A binder for this DUF1579 domain-containing protein faces a problem of mixed chemistry. The site's strands present aromatic and aliphatic side chains, with acidic and other polar groups close by. Covering the greasy surface releases water, but any polar group buried along with it needs a new partner.

Target sequence: MTTGMARLRFMRGEWDVEAHVMGEEGEWTAIPLPKETTILPMLGGACHREEMPVSVDGTTTRLFFSWSYDKYRKVYRMISCDDAEGLMGVLEGNFEDGTETVVISNVNTGTAVLDAMGQPMFFSRLASTKTSADSFTDIVSESCDGGQSWYPVFRAIHTRKLD

Starting minibinder, 72 residues: MRRAVRKMKKLLRPLPGFDPDSEDPIEQFYRLFAQATPWRLIILRVPLAKLAKEFPEDPEIRAMAREKLGID

Predicted structure:
Amino acid sequence: MTTGMARLRFMRGEWDVEAHVMGEEGEWTAIPLPKETTILPMLGGACHREEMPVSVDGTTTRLFFSWSYDKYRKVYRMISCDDAEGLMGVLEGNFEDGTETVVISNVNTGTAVLDAMGQPMFFSRLASTKTSADSFTDIVSESCDGGQSWYPVFRAIHTRKLD
Amino acid sequence: MRRAVRKMKKLLRPLPGFDPDSEDPIEQFYRLFAQATPWRLIILRVPLAKLAKEFPEDPEIRAMAREKLGID
């Protein structure tokens, strides 16, 4: 396991998830899924794999995430893939100094959603915060101004499943 | 307005960028998928799956579910 990935060890495990979306009046509004996820080390701890099934009434969709640390460029990266559009997203970044929060975005990775003119429509940012040995919170934000301002859109509160 | 569309608008109302007054709410739902981030897909696919289960005979919901969820 690389030194950079050791700092992400808090993500490993089986998690109960409380998911929310940002409402029109600035409030977090609960949504019924996802209810859980599992994050496992791969390649001897060189990366994490998360496969998030979202099952509603017998229908399952899938999201894939993988975290790694590039020790030469000294950045964390996360990729995402889905089974709907087949797109690969890439986010990169680092911990905020003096915090338990790793912050990654696609501002500089060339995988932002494009408008009809082929220009970035908005950028995505993920802030993952260790909140205890058995909990962490993800906040996803979007920017329409090149990363100058960020508006939160999705929150997932993770609580470690009991054995 | 048919019941499937009314339910769809209710489920999508919390989403950023959703226009409840759209003249073509099905086309709007398709366009929301064009903003494909993993987190937006979670937000969009859950209500679509619920609609497909609740309104299995609705041809527009069924077509969208086939395309976006991979179900028959």

Nothing here is measured: structures and binding effects alike are computed predictions. Each design makes substitutions in the incumbent, the best binder so far. Residues belong to the binder unless identified as the target's.

## Design 1

What do Pro38→Met and Ile43→Arg do to binding? They are predicted to reduce it, so the starting binder remains the incumbent.

In helix 3, Pro38 rests against target Leu63, Phe65 and Ser80, and Ile43 against target Val21. The variant cannot be placed reliably. Extra length at 38 or charge at 43 may suit these largely nonpolar surroundings poorly.

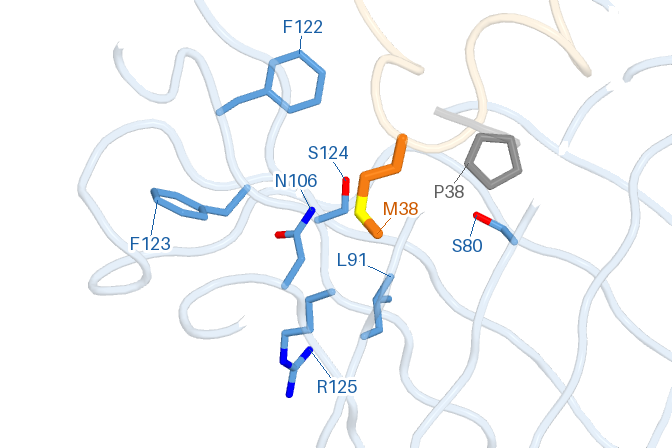
Pro38→Met overlaid on the earlier pose, with the old side chain gray, the new one orange and target residues, including Ser80, Leu91 and Phe122, blue. Only one of the repeated predictions is pictured each time, with dashes for its possible hydrogen bonds; only those that persist from model to model count as bonds in the text.

## Design 2

Could Ser22→Arg and Arg40→Glu weaken the interaction? Yes, the prediction is weaker binding, and neither is kept.

Loop residue Ser22 has no lasting contact, but Arg40 lies against target Phe122 and forms a salt bridge with target Glu142. The new pose is uncertain, though facing an acid with another acid plausibly causes repulsion.

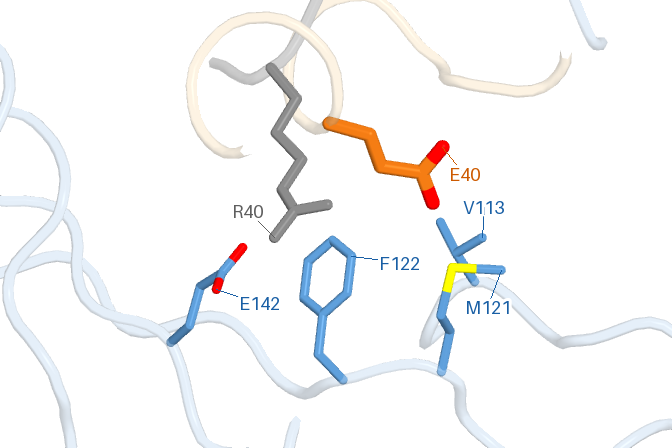
Arg40→Glu with target Val113, Met121, Phe122 and Glu142.

## Design 3

If Ala36→Arg and Lys50→Gly were the only changes, would binding stay the same? No, it is expected to decrease, and the incumbent stays.

Loop residue Ala36 grazes target Leu87 and Val113, while Lys50 has no regular partner. No dependable pose emerges. Arginine may crowd the loop, or flexible glycine may loosen helix 3.

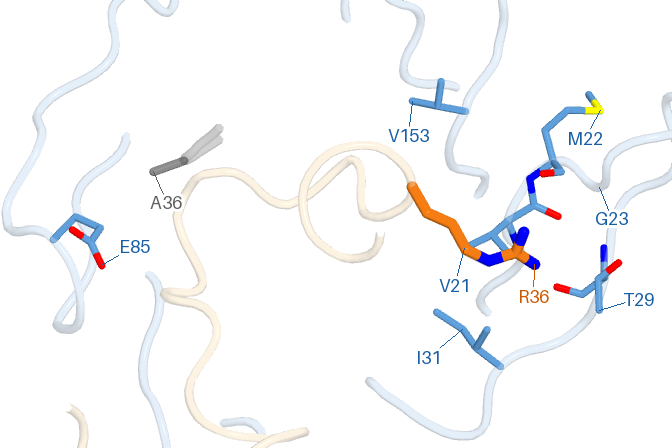
Ala36→Arg overlaid on the earlier pose, with target residues including Val21, Met22 and Glu85.

## Design 4

How do Met1→Glu and Met64→Phe affect binding? Predicted binding falls, so both are dropped.

Neither the terminal Met1 nor Met64 in helix 4 steadily touches the target, and the variant's placement is unresolved. Contacts do not explain this loss.

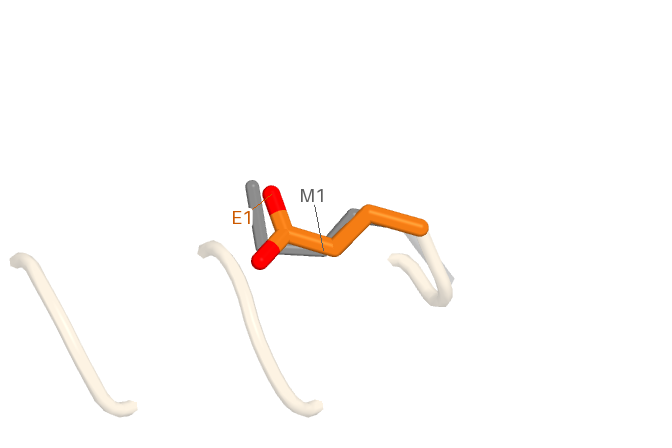
Met1→Glu overlaid on the earlier pose, with no target residue near enough to draw.

## Design 5

Might Ile43→Glu and Arg45→Val loosen the complex? Yes, modelled binding weakens, and the pair is discarded.

Ile43 covers target Val21, while Arg45 lies on target Thr61 and pairs with target Asp83. The variant has no trustworthy pose, but glutamate seems a poor partner for valine, and Val45 cannot make a salt bridge.

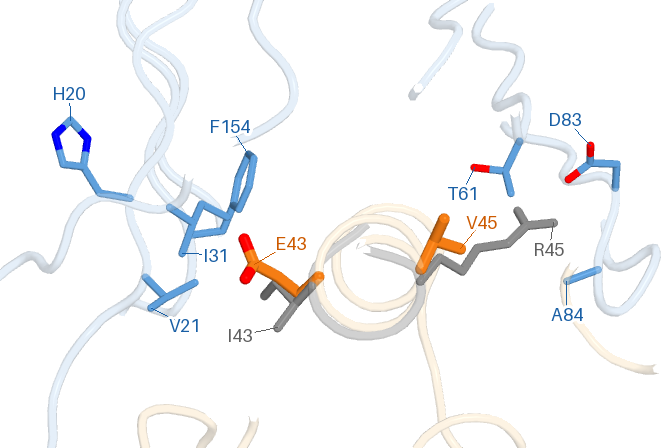
Arg45→Val and Ile43→Glu overlaid on the earlier pose, near target Val21, Thr61, Asp83 and Phe154.

## Design 6

Would binding be unchanged with Trp39→Asn and Ile42→Tyr? No, it is predicted to drop, and the incumbent holds.

Trp39 sits among target Phe65, Met78, Leu91, Val140 and Phe154, and Ile42 meets target Pro34, Leu63 and Phe154. The new contacts are uncertain. Small, polar asparagine probably underfills this hydrophobic pocket, and tyrosine may be too bulky next door.

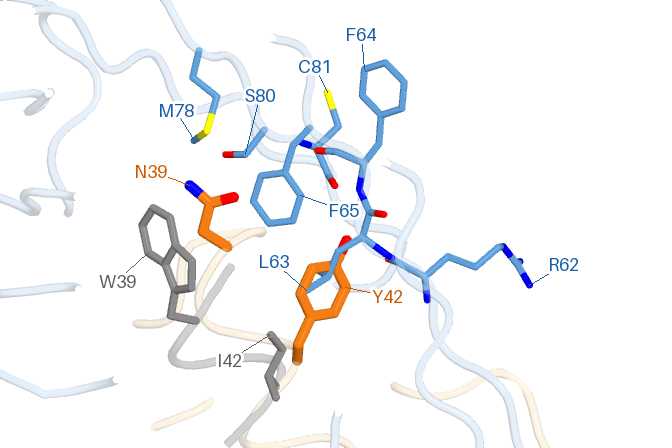
Ile42→Tyr and Trp39→Asn overlaid on the earlier pose, near target Leu63, Phe65 and Met78.

## Design 7

What follows from Gln35→Leu and Arg40→Tyr? Computed binding declines, so neither carries forward.

Gln35 in helix 2 touches target Met121, and Arg40 engages target Phe122 and Glu142. Although no clear pose results, tyrosine's inability to form the salt bridge is a plausible cost.

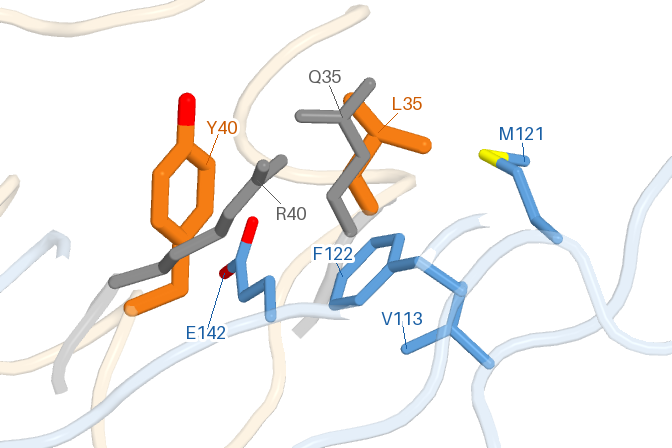
Gln35→Leu and Arg40→Tyr overlaid on the earlier pose, near target Met121, Phe122 and Glu142.

## Design 8

Could Pro38→Tyr and Trp39→His impair binding? Yes, that is the prediction, and the starting binder stays.

Both original residues press into the hydrophobic patch around target Phe65. The variant cannot be positioned with confidence. Tyrosine may need more room than proline, while histidine offers less nonpolar surface than tryptophan.

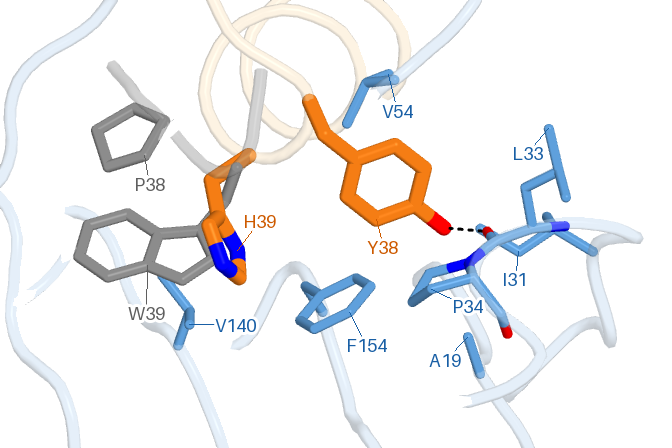
Trp39→His and Pro38→Tyr with target residues including Leu33, Val54, Val140 and Phe154.

## Design 9

With only Pro16→Ser and Arg45→Lys, would binding hold steady? No, it is predicted to increase, making this the incumbent.

Pro16 merely brushes target Val153, whereas Ser16 hydrogen-bonds from its loop to target Glu142. Lys45 trades arginine's salt bridge with target Asp83 for a hydrogen bond to target Thr61. Pro14 and Val46 gain packing on target Met22 and Pro32, respectively, while Lys68 loses its bridge to target Glu85. The new hydrogen bonds and packing may outweigh the lost charge pairs.

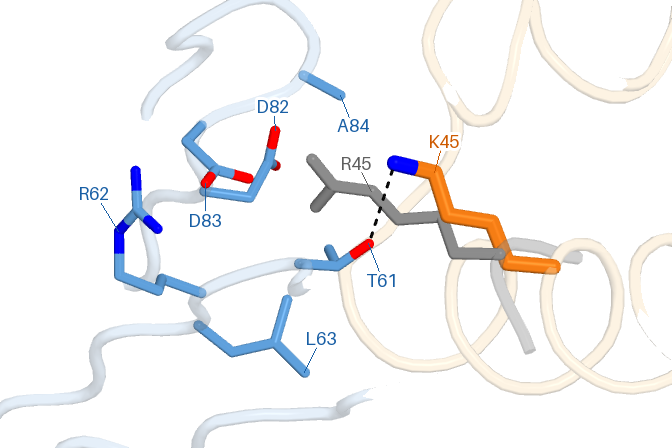
Arg45→Lys near target Thr61, Asp82 and Asp83.

## Design 10

What is the consequence of Arg13→Tyr and Arg40→Met? Predicted binding is greatly reduced, and both are rejected.

Arg13 in helix 1 forms a salt bridge with target Glu24, as Arg40 does with target Glu142. No reliable pose remains, perhaps because neutral side chains can preserve neither pairing.

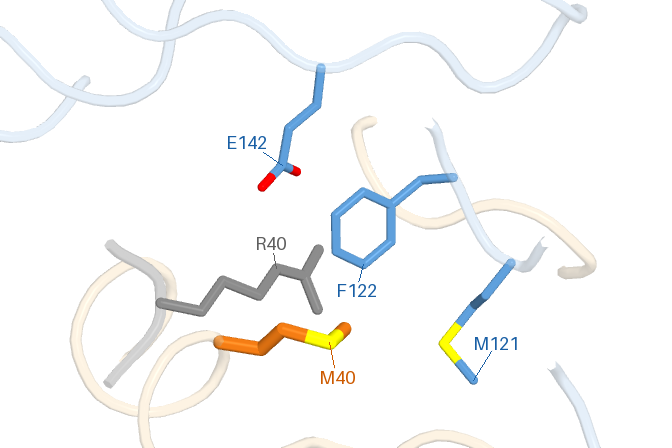
Arg40→Met with target Met121, Phe122 and Glu142.

## Design 11

Could Ile42→Val and Ala49→Ile weaken the interaction? Yes, they are expected to, so the incumbent stands.

Ile42 reaches target Pro34, Val54, Leu63 and Phe154, but the shorter valine retains only Val54 of these. Ile49 touches target Val56 just as alanine does, and packing on target Met22 and Pro32 disappears. Lost reach at 42 is the likelier cause.

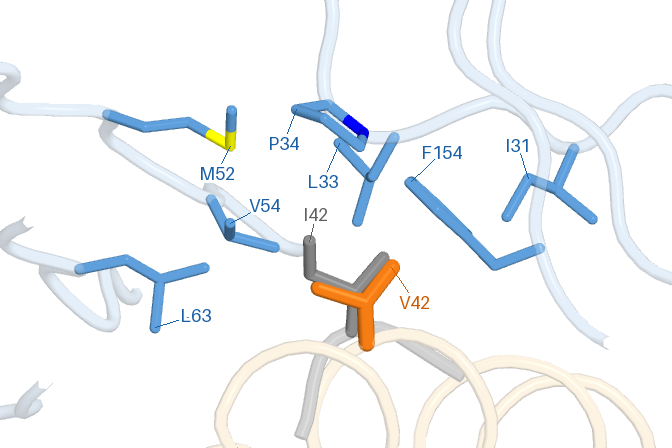
Ile42→Val near target Pro34, Val54, Leu63 and Phe154.

## Design 12

Would Pro47→Ile and Ile71→Val leave binding as it is? No, modelled binding rises, and both are adopted.

Neither residue at 47 steadily contacts the target, and the tail's faint touch at 71 shifts from target Thr59 to Asp57. Packing on target Ala84 and Pro32 is lost, so contacts do not explain the gain. Replacing proline, which lacks a backbone hydrogen-bond donor, might stabilize helix 3.

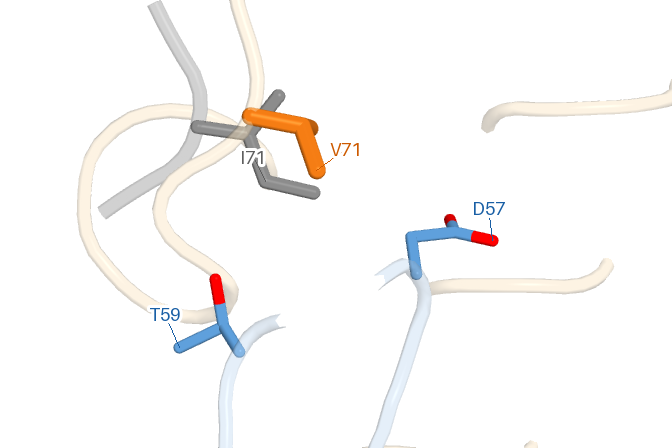
Ile71→Val with target Asp57 and Thr59.

## Design 13

How does binding respond to Arg13→His and Trp39→Phe? It is predicted to weaken, leaving the incumbent in place.

Either residue at 13 only skims target Glu24. Phe39 keeps target Phe65, Val140 and Phe154 but loses target Met78 and Leu91, although Pro38 picks up target Cys81. In this setting, the smaller ring appears to fill the pocket less completely.

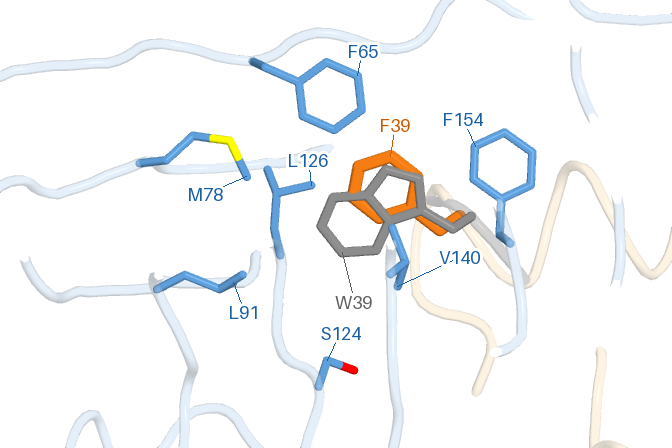
Trp39→Phe among target Phe65, Met78, Leu91, Val140 and Phe154.

## Design 14

Might Pro14→Arg and Leu69→Val cost affinity? Probably not: predicted binding is about the same, and the incumbent is retained.

Arg14 turns a glancing loop contact with target Met22 into packing, and Val46 regains target Pro32. In helix 4, Val69 preserves leucine's contact with target Val56 and its backbone hydrogen bond to target Thr59, which may explain the tolerance.

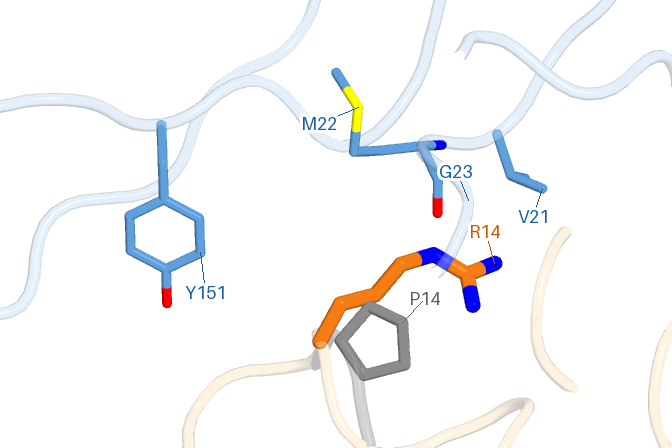
Pro14→Arg with target Val21, Met22, Gly23 and Tyr151.

## Design 15

If only Ile42→Arg and Ala49→Gly differed, would binding match the incumbent's? No, it is expected to fall sharply, and neither is kept.

Ile42 occupies the nonpolar patch around target Leu63 and Phe154, while Ala49 grazes target Val56. The variant finds no convincing placement. Burying a charge there is probably costly, and glycine may also destabilize the helix.

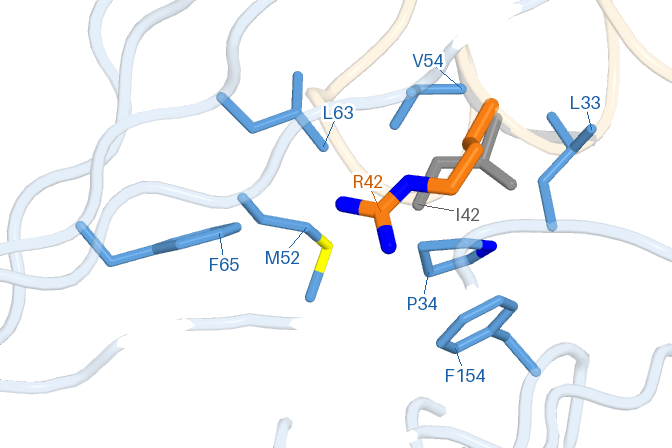
Ile42→Arg overlaid on the earlier pose, near target Pro34, Val54, Leu63 and Phe154.

## Design 16

What do Pro38→Val and Lys68→Arg mean for binding? A large loss is predicted, so the incumbent stays.

Val38 keeps target Phe65 and Ser80 and adds a backbone hydrogen bond to target Asp82, but leaves target Leu63. Position 68 exchanges a faint contact with target Glu85 for one with target Thr59. Gln35 gains target Met121, yet Thr37 loses target Phe122 and Ile42 loses target Phe154. Proline's rigid ring may help seat the start of helix 3.

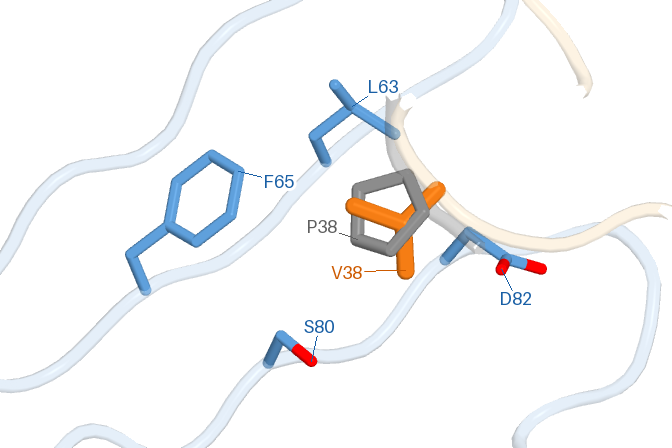
Pro38→Val with target Leu63, Phe65, Ser80 and Asp82.

## Design 17

Could Arg13→His and Val46→Ser weaken the interaction? That is unlikely: they are predicted to strengthen it, and this becomes the incumbent.

His13 settles against target Gly23 and Glu24, where arginine hardly touches. Ser46 keeps valine's contacts with target Ile31 and Leu33 and hydrogen-bonds to the latter's backbone, plausibly satisfying a polar group amid greasy side chains. Packing also moves onto target Val153, Cys81 and Met52, while Ile42 leaves target Val54, Ile43 leaves target Val21, and Leu69 loses its hydrogen bond. Neither substitution can claim sole credit.

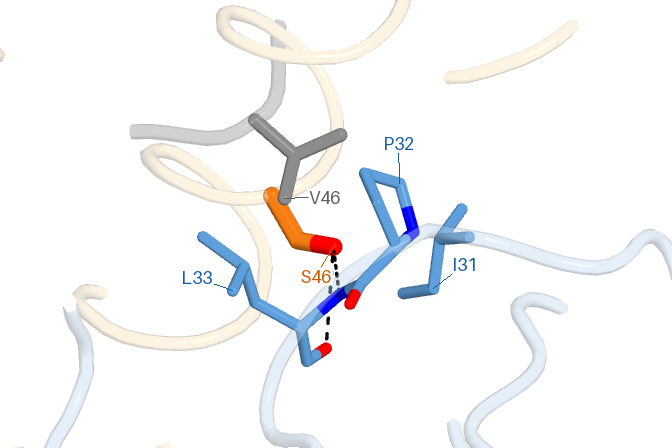
Val46→Ser with target Ile31, Pro32 and Leu33.

## Design 18

Would binding remain the same with Lys10→His and His13→Lys? No, computed binding drops steeply, and the swap is discarded.

His10 adds a hydrogen bond to the existing contact with target Glu24, and Lys13 forms a salt bridge to that acid but leaves target Gly23. Leu15 replaces Pro14 against target Val153, and Lys50 loses its hydrogen bond to the backbone of target Ala30. Extra polar contacts apparently fail to compensate, though the size of the loss is unexplained.

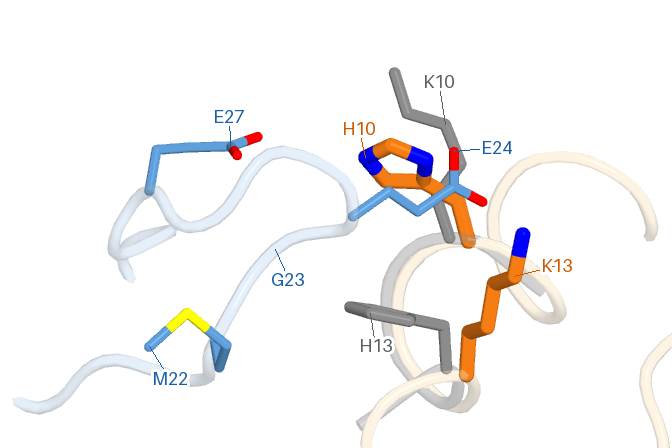
His13→Lys and Lys10→His with target Met22, Gly23, Glu24 and Glu27.

## Design 19

What effect do Gln28→Glu and Trp39→Phe have? Predicted binding is enhanced, and both are adopted.

Position 28 in helix 2 has no steady contact before or after. Here Trp39 reaches target Phe65, Leu126 and Val140; Phe39 keeps these and adds target Met78, Leu91 and Ser124. The same substitution loses contacts in design 13, so the altered surroundings may let the smaller ring seat better, although Glu28 could also contribute.

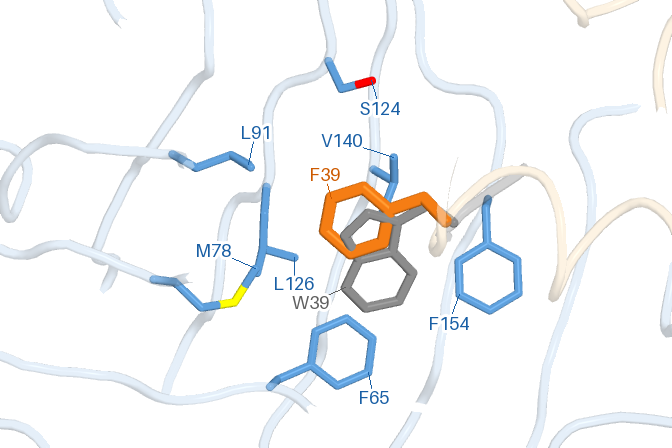
Trp39→Phe among target Phe65, Met78, Leu91, Ser124, Leu126 and Val140.

## What the predictions favor

Design 19 is the best overall, with far better predicted binding than the start and a confidently modelled interface. It carries Arg13→His, Pro16→Ser, Gln28→Glu, Trp39→Phe, Arg45→Lys, Val46→Ser, Pro47→Ile and Ile71→Val.

Final sequence: MRRAVRKMKKLLHPLSGFDPDSEDPIEEFYRLFAQATPFRLIILKSILAKLAKEFPEDPEIRAMAREKLGVD

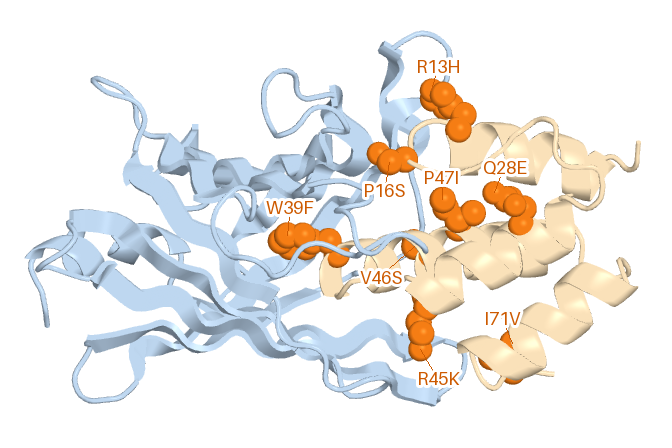
The final complex, with the target pale blue, the binder pale orange and side chains that differ from the start as orange spheres.

Because substitutions come in pairs, preferences at single positions are inferences. Helix 3 carries the interface. The predictions favor proline at 38, a hydrophobic aromatic ring at 39 and isoleucine at 42 against the target's nonpolar strands. Whether tryptophan or phenylalanine fits better seems to depend on the rest of the binder.

Around that core, they favor polar side chains with specific partners: Arg40 and Ser16 for target Glu142, Lys45 for target Thr61, and Ser46 and Lys50 for the target's backbone. Lys10 and His13 cover the edge near target Glu24. They disfavor charge at 42 or 43, shortening residue 42, enlarging residue 38, small polar residues at 39, losing the positive charge at 40, and glycine or proline late in helix 3.